# Editing a minibinder against a ketosteroid isomerase-like protein

The target is a ketosteroid isomerase-like protein from Gemmatimonadota: MSMHTTPVDAVHAWIEAVNDADADRLVALSDARVEIIGPRGSVRGAEVLRDWLTRAGLTMQASRTFARGTAVVVHGRGVWRAPDGAVLGEQDVASRFVVEEGKIAAYERFDDLAAALARAGLAEEDEVSAG

The starting design is a 94-residue minibinder: MSEEELQKYAFKMKNLYIEFAFEESNPAKVLRRVVREFLRRRGMSVEELERRVRGKERFVISMVLFFAELNPRFKFTDEDEEELLELFRELLKR

Modelled complex:
């Protein structure tokens, strides 16, 4: 457990880096061997996050955060934009994180909050204050 | 090529996919442009790409889609994957 950064703080800083399109900060907030998990498999490596972010035009508007121990789930709204600012898409997203030593060690996206909570071993009672 | 090296290819292709998808919504048209630009930027012939990914085309396409789906605007069905895989194989022929 980090002496200086809670798992929730780490995840919120990570999301801020996404929203700032700050790929260097995003990588620095992630373990070098961060596991990125999706329905088609998983990969390891923080450099995956760098290029994932740099061309997406993505912002994430977190609305609910759930946490216990090293597990964090954030539910909110993802919006992505073309370089000229036009909104190309928008949807609800649920993101599961594992935080170790103040850095993101695993990241997994879900469409459904209940699925993300179940995967994380969390329940509605684990909700924390919105940041 | 090792799976790790193929993942790096798929990762680079995904970056181009996301870039071109700002301008084009048809996944097949996007993938055509992706392969063309990937080859151009690396100074690689289509024959060389075919040789490097031979037997692993599904792995490459699945990983491109995996990386793209990390962006919440992208969703692909299994049918989409099969269609893009077929196209990828066609693009690797001369």
């Amino acid at each position: 457990m980090s002496m200086h950064t809670t798992p929730v703080d780490a995840v919120h800083a990570w999301i801020e880096a996404v929203n700032d399109a700050d790929a260097d900060r995003l990588v620095a907030l992630s373990d070098a061997r961060v596991e990125i998990i999706g329905p088609r498999g998983s990969v390891r490596g923080a450099e995956v996050l760098r290029d994932w972010l740099t061309r997406a035009g993505l912002t994430m508007q977190a609305s609910r955060t759930f946490a216990r121990g090293t597990a964090v789930v954030v539910h909110g709204r993802g919006v992505w934009r073309a370089p000229d600012g036009a909104v190309l898409g928008e949807q609800d997203v649920a993101s599961r994180f594992v935080v170790e030593e103040g850095k993101i060690a695993a990241y997994e996206r879900f469409d459904d909050l209940a699925a993300a909570l179940a995967r994380a071993g969390l329940a509605e009672e684990d909700e924390v204050s919105a940041g | 090529m090792s799976e790790e090296e193929l993942q790096k290819y798929a990762f680079k292709m995904k970056n181009l996919y996301i870039e071109f998808a700002f301008e084009e919504s048809n996944p097949a048209k996007v993938l055509r442009r992706v392969v063309r630009e990937f080859l151009r930027r690396r100074g690689m012939s289509v024959e060389e790409l075919e040789r490097r990914v031979r037997g692993k085309e599904r792995f490459v396409i699945s990983m491109v889609l995996f990386f793209a789906e990390l962006n919440p605007r992208f969703k692909f069905t299994d049918e989409d994957e099969e269609e893009l895989l077929e196209l990828f194989r066609e693009l690797l022929k001369r």

At the site, binder helix 4 lays F66 along the target's strand and loop segment from I36 to V43, F67 against target V43 and V48, and L70 against target I36 and W52. Binder E69 and E81 form salt bridges with target R40. Binder helix 1 passes the target's helical D51 and R55, while the loop after binder helix 4 reaches target W80 and L88.

All structures and outcomes here are computed predictions, not measurements.

## Trial 1: I18->A/E19->K/F67->K

Problem: Is I18->A/E19->K/F67->K predicted to strengthen or weaken binding?

Solution: Weaken it, so the starting design remains our baseline. There, binder I18 grazes target A56, binder E19 has no steady partner, and binder F67 covers target V43 and V48. The variant cannot be placed confidently. Putting a charge against two valines is a plausible cost, though the edits are not separated.

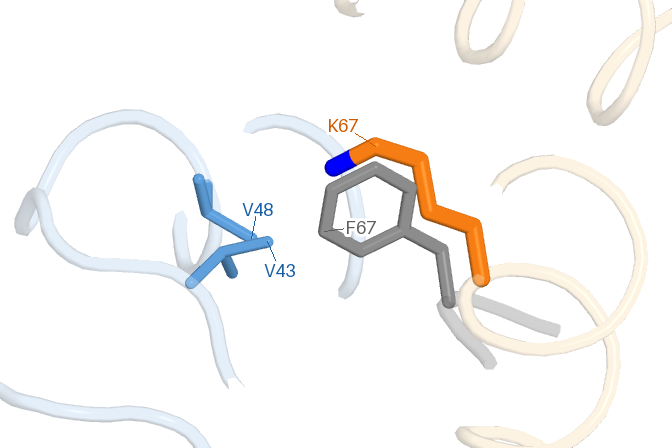
Binder F67->K beside target V43 and V48, with the old side chain gray, the new one orange and target residues blue. These views use one predicted model apiece and draw its polar contacts as dashes; only those that persist from model to model count as bonds in the text.

## Trial 2: F11->Y

Problem: So if I introduce F11->Y, does predicted binding go down?

Solution: No, it holds about steady, and the baseline stays. On binder helix 1, tyrosine keeps phenylalanine's contact with target D51 and adds a hydrogen bond to it. That bond may merely replace bonds to water.

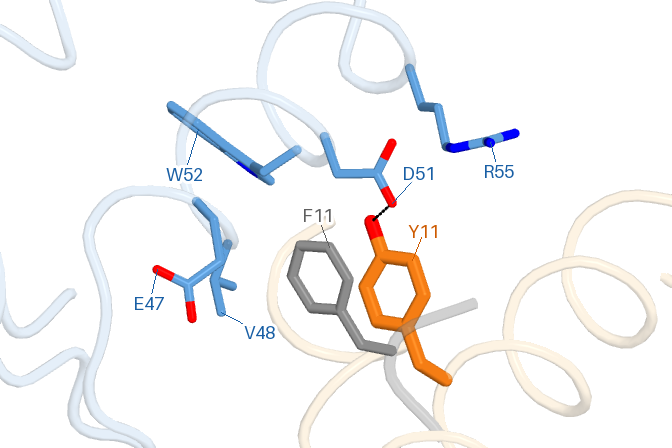
Binder F11->Y with target E47, V48, D51, W52 and R55.

## Trial 3: R73->F

Problem: Where does R73->F land relative to the baseline in predicted binding?

Solution: Above it, and we carry it forward. In the binder's loop, arginine rests against target L88, whereas phenylalanine also reaches target W80 and G89. An aromatic ring probably suits this largely nonpolar patch better than a flexible, charged chain.

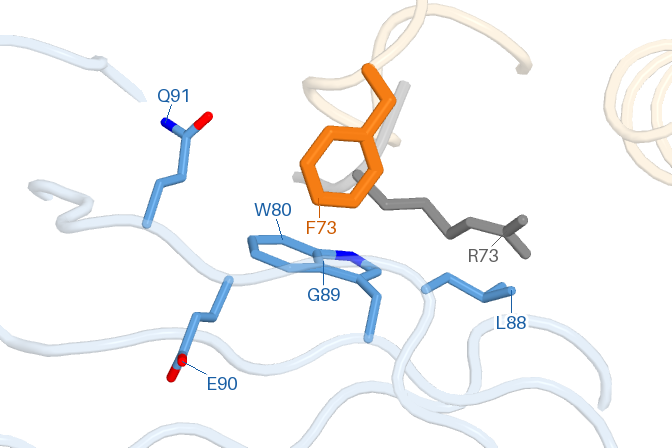
Binder R73->F with target W80, L88 and G89.

## Trial 4: K14->G/F22->R

Problem: Is K14->G/F22->R worth pursuing for binding?

Solution: Yes, it is predicted to bind better and becomes the baseline. On binder helix 1, R22 keeps the old ring's contact with target L88 and adds a salt bridge to target D84. Binder G14 removes a positive charge that brushes target R55. Either added attraction or relieved repulsion could explain the gain.

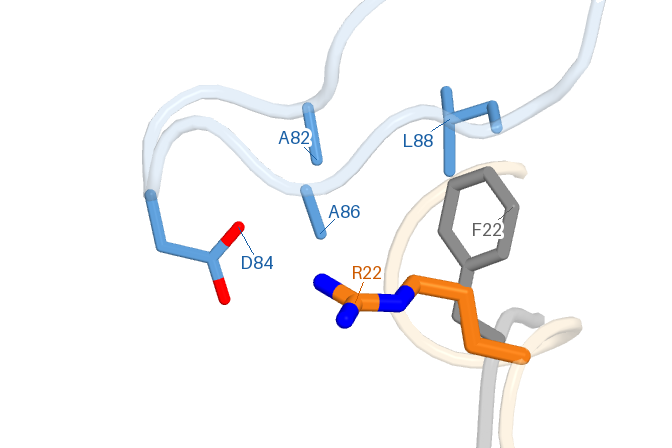
Binder F22->R with target A82, D84, A86 and L88.

## Trial 5: F11->Q/N15->D/F73->N

Problem: True or false: relative to the baseline, F11->Q/N15->D/F73->N would favor binding.

Solution: False; predicted binding is about unchanged, and the baseline stays. Binder Q11 only skims the target helix where F11 lies against it. Binder N73 trades ring packing for a hydrogen bond to target L88's backbone, while binder D15 adds a salt bridge with target R55. Polar gains may offset lost packing.

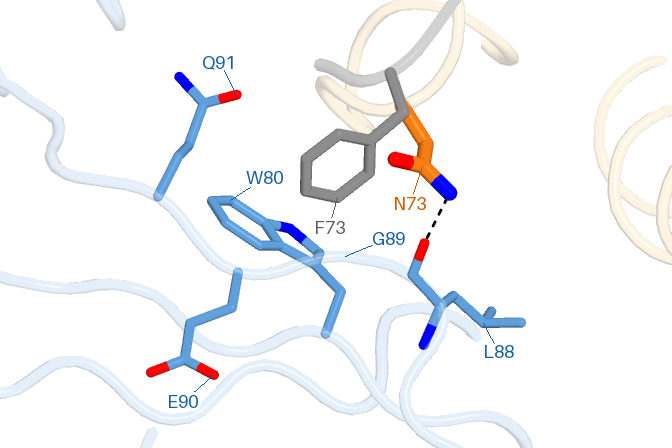
Binder F73->N with target W80, L88, G89 and E90.

## Trial 6: Q7->I/N15->H/F66->R

Problem: What is the expected affinity change for Q7->I/N15->H/F66->R?

Solution: A large decrease, so we keep the baseline. There, binder Q7 meets target V43, binder N15 meets target R55, and binder F66 covers target G38 and R40 through V43. No reliable arrangement emerges for the variant. An arginine beside target R40 may be repelled, although either helix 1 edit could contribute.

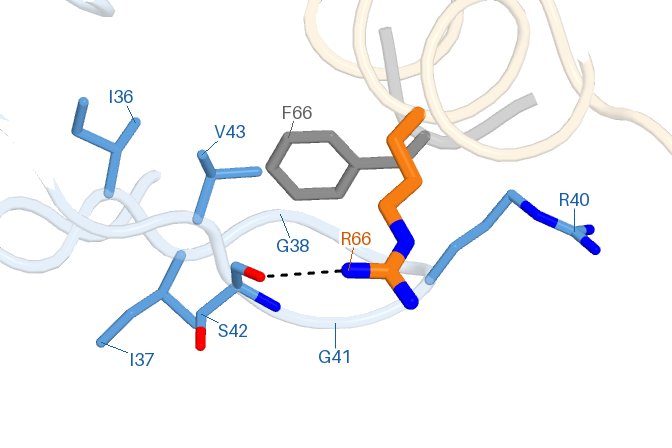
Binder F66->R with target G38, R40, G41, S42 and V43.

## Trial 7: L70->W

Problem: Is L70->W predicted to strengthen or weaken binding?

Solution: Weaken it, so leucine stays. In this baseline, binder L70 only lightly touches target W52, W80 and R109. Tryptophan presses against target I36 and W52 and makes a backbone hydrogen bond to target R109, but binder E69 loses contact with target P39. The bulky ring may displace its neighbors on helix 4.

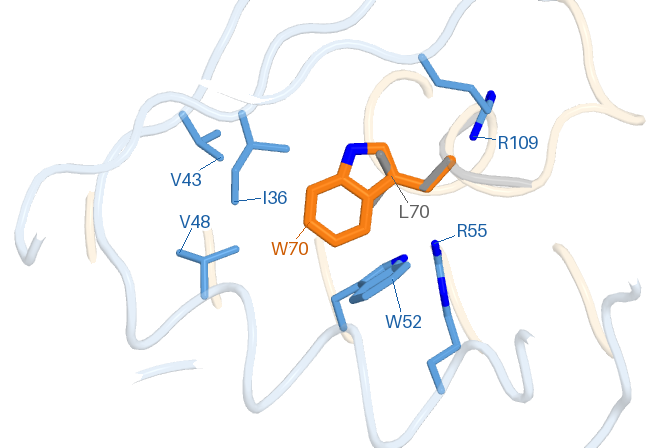
Binder L70->W with target I36, W52 and R109.

## Trial 8: F11->S/L65->F/E69->D

Problem: If I introduce F11->S/L65->F/E69->D, does predicted binding go down?

Solution: Yes, it drops sharply, and the baseline stands. Before editing, binder F11 lies against target D51, W52 and R55, while binder L65 and E69 engage target R40. Afterward, the binder's placement is uncertain. Serine offers less packing surface, phenylalanine adds bulk and aspartate shortens the acid's reach; any could matter.

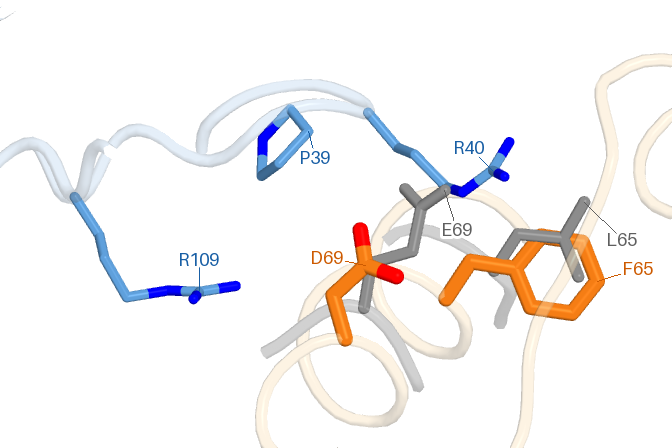
Binder L65->F/E69->D with target P39, R40 and R109.

## Trial 9: F73->K

Problem: Where does predicted binding for F73->K land against the baseline?

Solution: Below it, so we keep phenylalanine. Its ring sits against target W80, G89 and E90, whereas lysine merely grazes target L88 and G89. Together with trial 3, this suggests that the patch prefers a ring to a long, positive side chain.

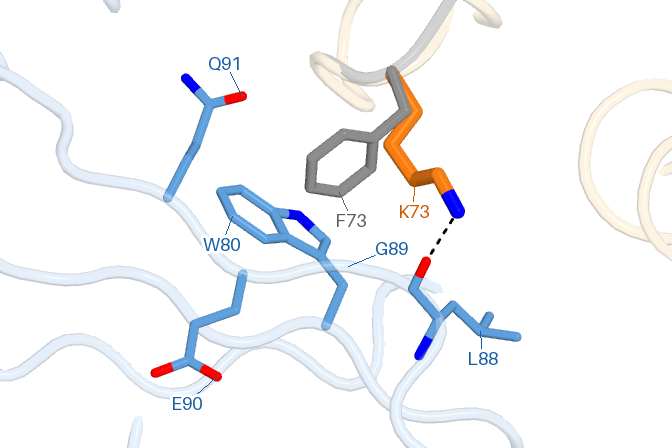
Binder F73->K with target W80, L88, G89 and E90.

## Trial 10: R22->Q/F66->V/F73->V

Problem: Is R22->Q/F66->V/F73->V worth pursuing for binding?

Solution: No, it is predicted to bind worse, and we set it aside. Binder Q22 loses the salt bridge to target D84, binder V66 covers only target R40 and G41, and binder V73 meets target L88 but not W80. Binder D78 gains a salt bridge to target R40, apparently too little compensation. No single edit can be blamed.

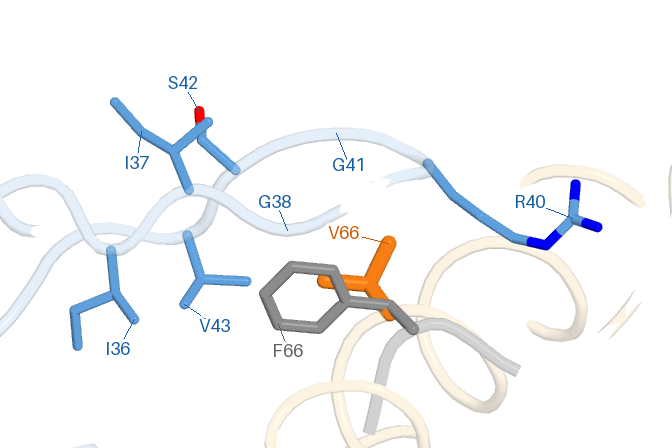
Binder F66->V with target G38, R40, G41, S42 and V43.

## Trial 11: F67->V/E69->W/N71->V

Problem: True or false: F67->V/E69->W/N71->V would favor binding over the baseline.

Solution: False; it is predicted to disfavor binding, so the baseline holds. Binder W69 spreads over target I37 through P39 and R109, and binder V71, in the loop, finds target W80. But glutamate's salt bridge to target R40 disappears, and binder V67 no longer reaches target V43. These losses seem to outweigh the new packing.

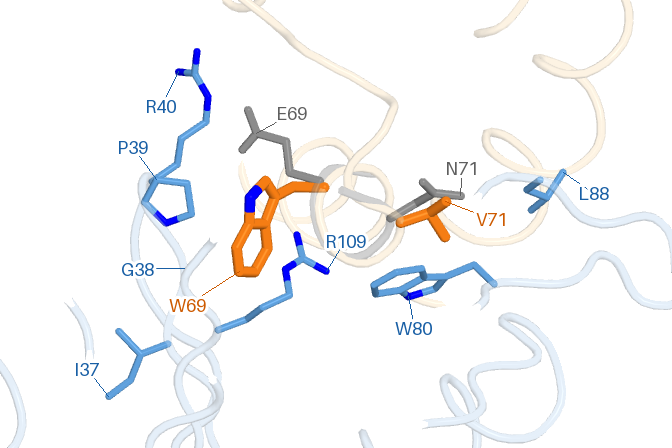
Binder E69->W/N71->V with target P39, R40, W80 and R109.

## Trial 12: E19->D/M63->Y/F66->V

Problem: What affinity change should we expect from E19->D/M63->Y/F66->V?

Solution: A large predicted increase, giving a new baseline. Binder D19 forms a salt bridge with target R55, where glutamate has no steady contact, and binder I18 settles against the same arginine. Binder Y63 keeps methionine's contact with target V43, while binder V66 covers a smaller patch, target R40 through S42. Helix 1 may be seating better. Notice that F66->V also appears in trial 10, with the opposite outcome, so its own contribution is unresolved.

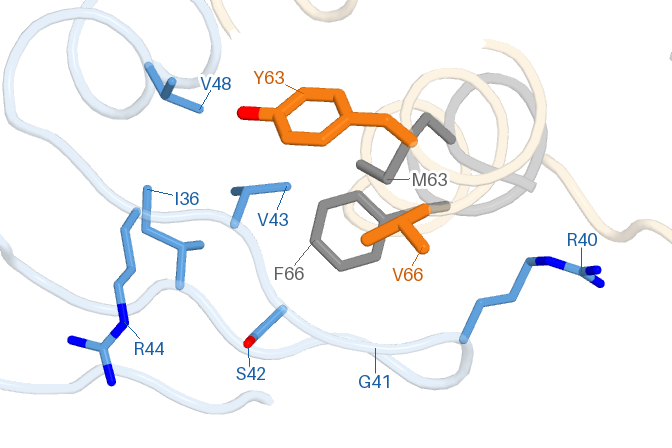
Binder M63->Y/F66->V with target R40, G41, S42 and V43.

## Trial 13: R36->E/S62->R

Problem: Is R36->E/S62->R predicted to strengthen or weaken binding?

Solution: Weaken it, leaving the baseline unchanged. Binder position 36, on helix 2, has no steady target contact with either side chain. On binder helix 4, R62 just reaches target R40, which serine does not. Like charges may repel here, even though binder D78 gains a salt bridge to that arginine.

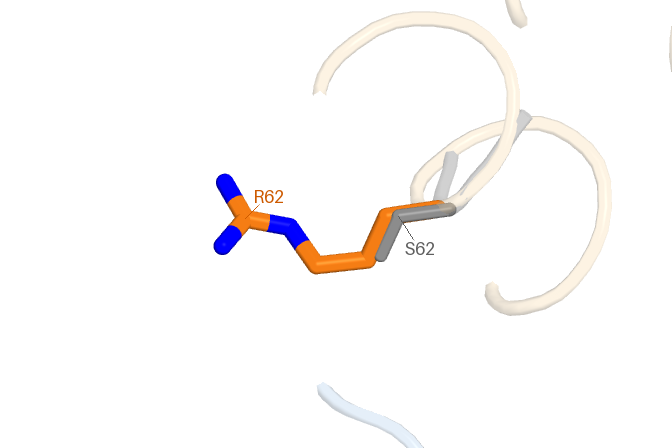
Binder S62->R, with no target residue near enough to draw.

## Trial 14: F11->V/V34->T/L65->I

Problem: So if I introduce F11->V/V34->T/L65->I, does predicted binding go down?

Solution: Yes, it drops, and we keep the baseline. Binder V11 retains target V48 and D51 but loses E47, and binder I65 loosens leucine's contact with target R40. Binder position 34 never engages the target, though a polar threonine might unsettle helix 2. The contacts cannot apportion the loss.

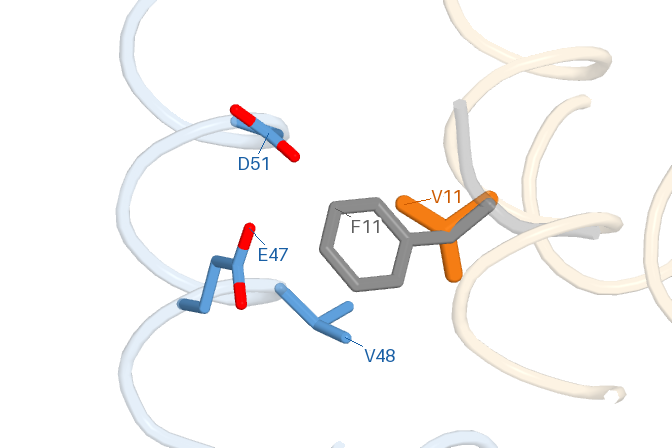
Binder F11->V with target E47, V48 and D51.

## Trial 15: N15->A/R36->E/V64->M

Problem: Where does N15->A/R36->E/V64->M land relative to the baseline?

Solution: Above it in predicted binding, and all three edits carry forward. Binder A15 gives up asparagine's hydrogen bond to target D51, stays against target R55 and gains a backbone hydrogen bond to it. A small side chain may let helix 1 settle closer. Binder positions 36 and 64 lack steady target contacts before and after, but could act indirectly.

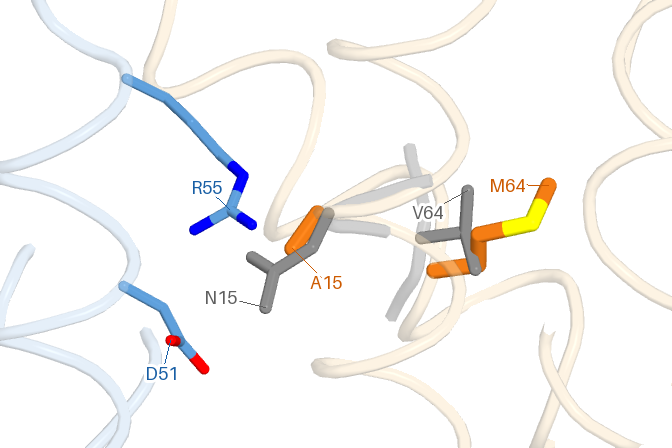
Binder N15->A/V64->M with target D51 and R55.

## Trial 16: F67->Y/E69->L

Problem: Is F67->Y/E69->L worth pursuing for binding?

Solution: No, it is predicted to bind far worse, so the baseline stays. Binder F67 contacts target V48, D51 and W52, of which tyrosine keeps only V48. Binder L69 still meets target P39 and R40 but cannot form glutamate's salt bridge. Both the added hydroxyl and the missing charge are plausible costs.

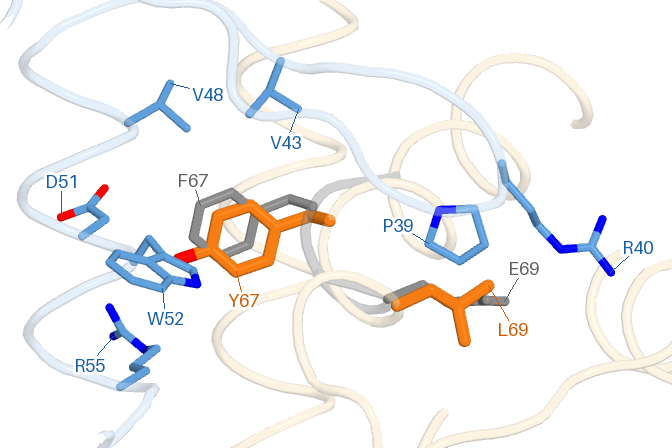
Binder F67->Y/E69->L with target P39, R40, V48, D51 and W52.

## Trial 17: F11->V/L65->I

Problem: True or false: relative to the baseline, F11->V/L65->I would favor binding.

Solution: True, according to the prediction, and we keep both. Binder V11 preserves phenylalanine's contacts with target V43 and V48, while binder I65 only brushes target R40. Binder Q7 now meets target V43 and hydrogen-bonds to target R44's backbone, perhaps because valine leaves room. The contrast with trial 14 could reflect the absence of V34->T or the changed baseline.

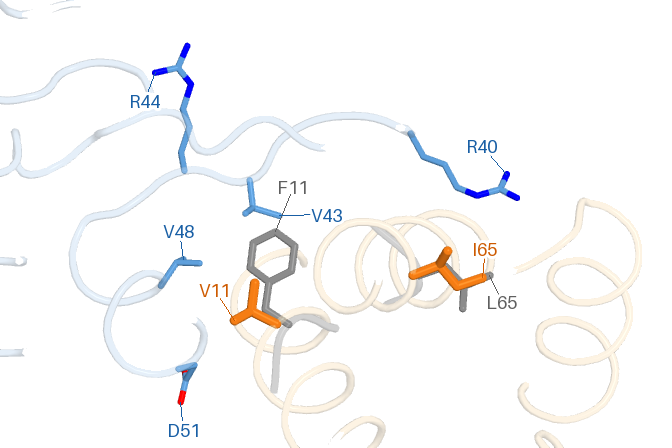
Binder F11->V/L65->I with target R40, V43, R44, V48 and D51.

## The resulting design

The best design comes from trial 17 and is predicted to bind far better than the start, with a confidently modelled interface. It carries F11->V/K14->G/N15->A/E19->D/F22->R/R36->E/M63->Y/V64->M/L65->I/F66->V/R73->F.

Its sequence is: MSEEELQKYAVKMGALYIDFAREESNPAKVLRRVVEEFLRRRGMSVEELERRVRGKERFVISYMIVFAELNPFFKFTDEDEEELLELFRELLKR

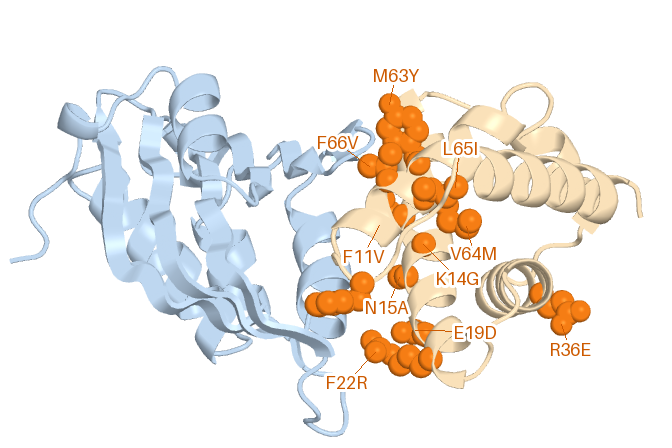
The whole final complex, with the target pale blue, the binder pale orange and side chains that differ from the start as orange spheres.

## What does this target want?

The predictions favor acids facing the target's arginines. Binder E69, D78 and E81 surround target R40, binder D19 pairs with target R55, and binder E4 pairs with target R33.

They also favor nonpolar packing: binder F67 against target V48 and W52, binder L70 against target I36 and W52, and binder F73 against target W80, L88 and G89. Single edits support F73 over arginine or lysine, and L70 over tryptophan. Compact binder residues V11, A15 and V66 suit the final arrangement, though the evidence comes only from combinations.

The predictions argue against positive charges at binder positions 62 and 66, near target R40, and against replacing binder F67 or E69. These cautions also rest on combined edits, but every variant that changes F67 or E69 is predicted to bind worse than its baseline.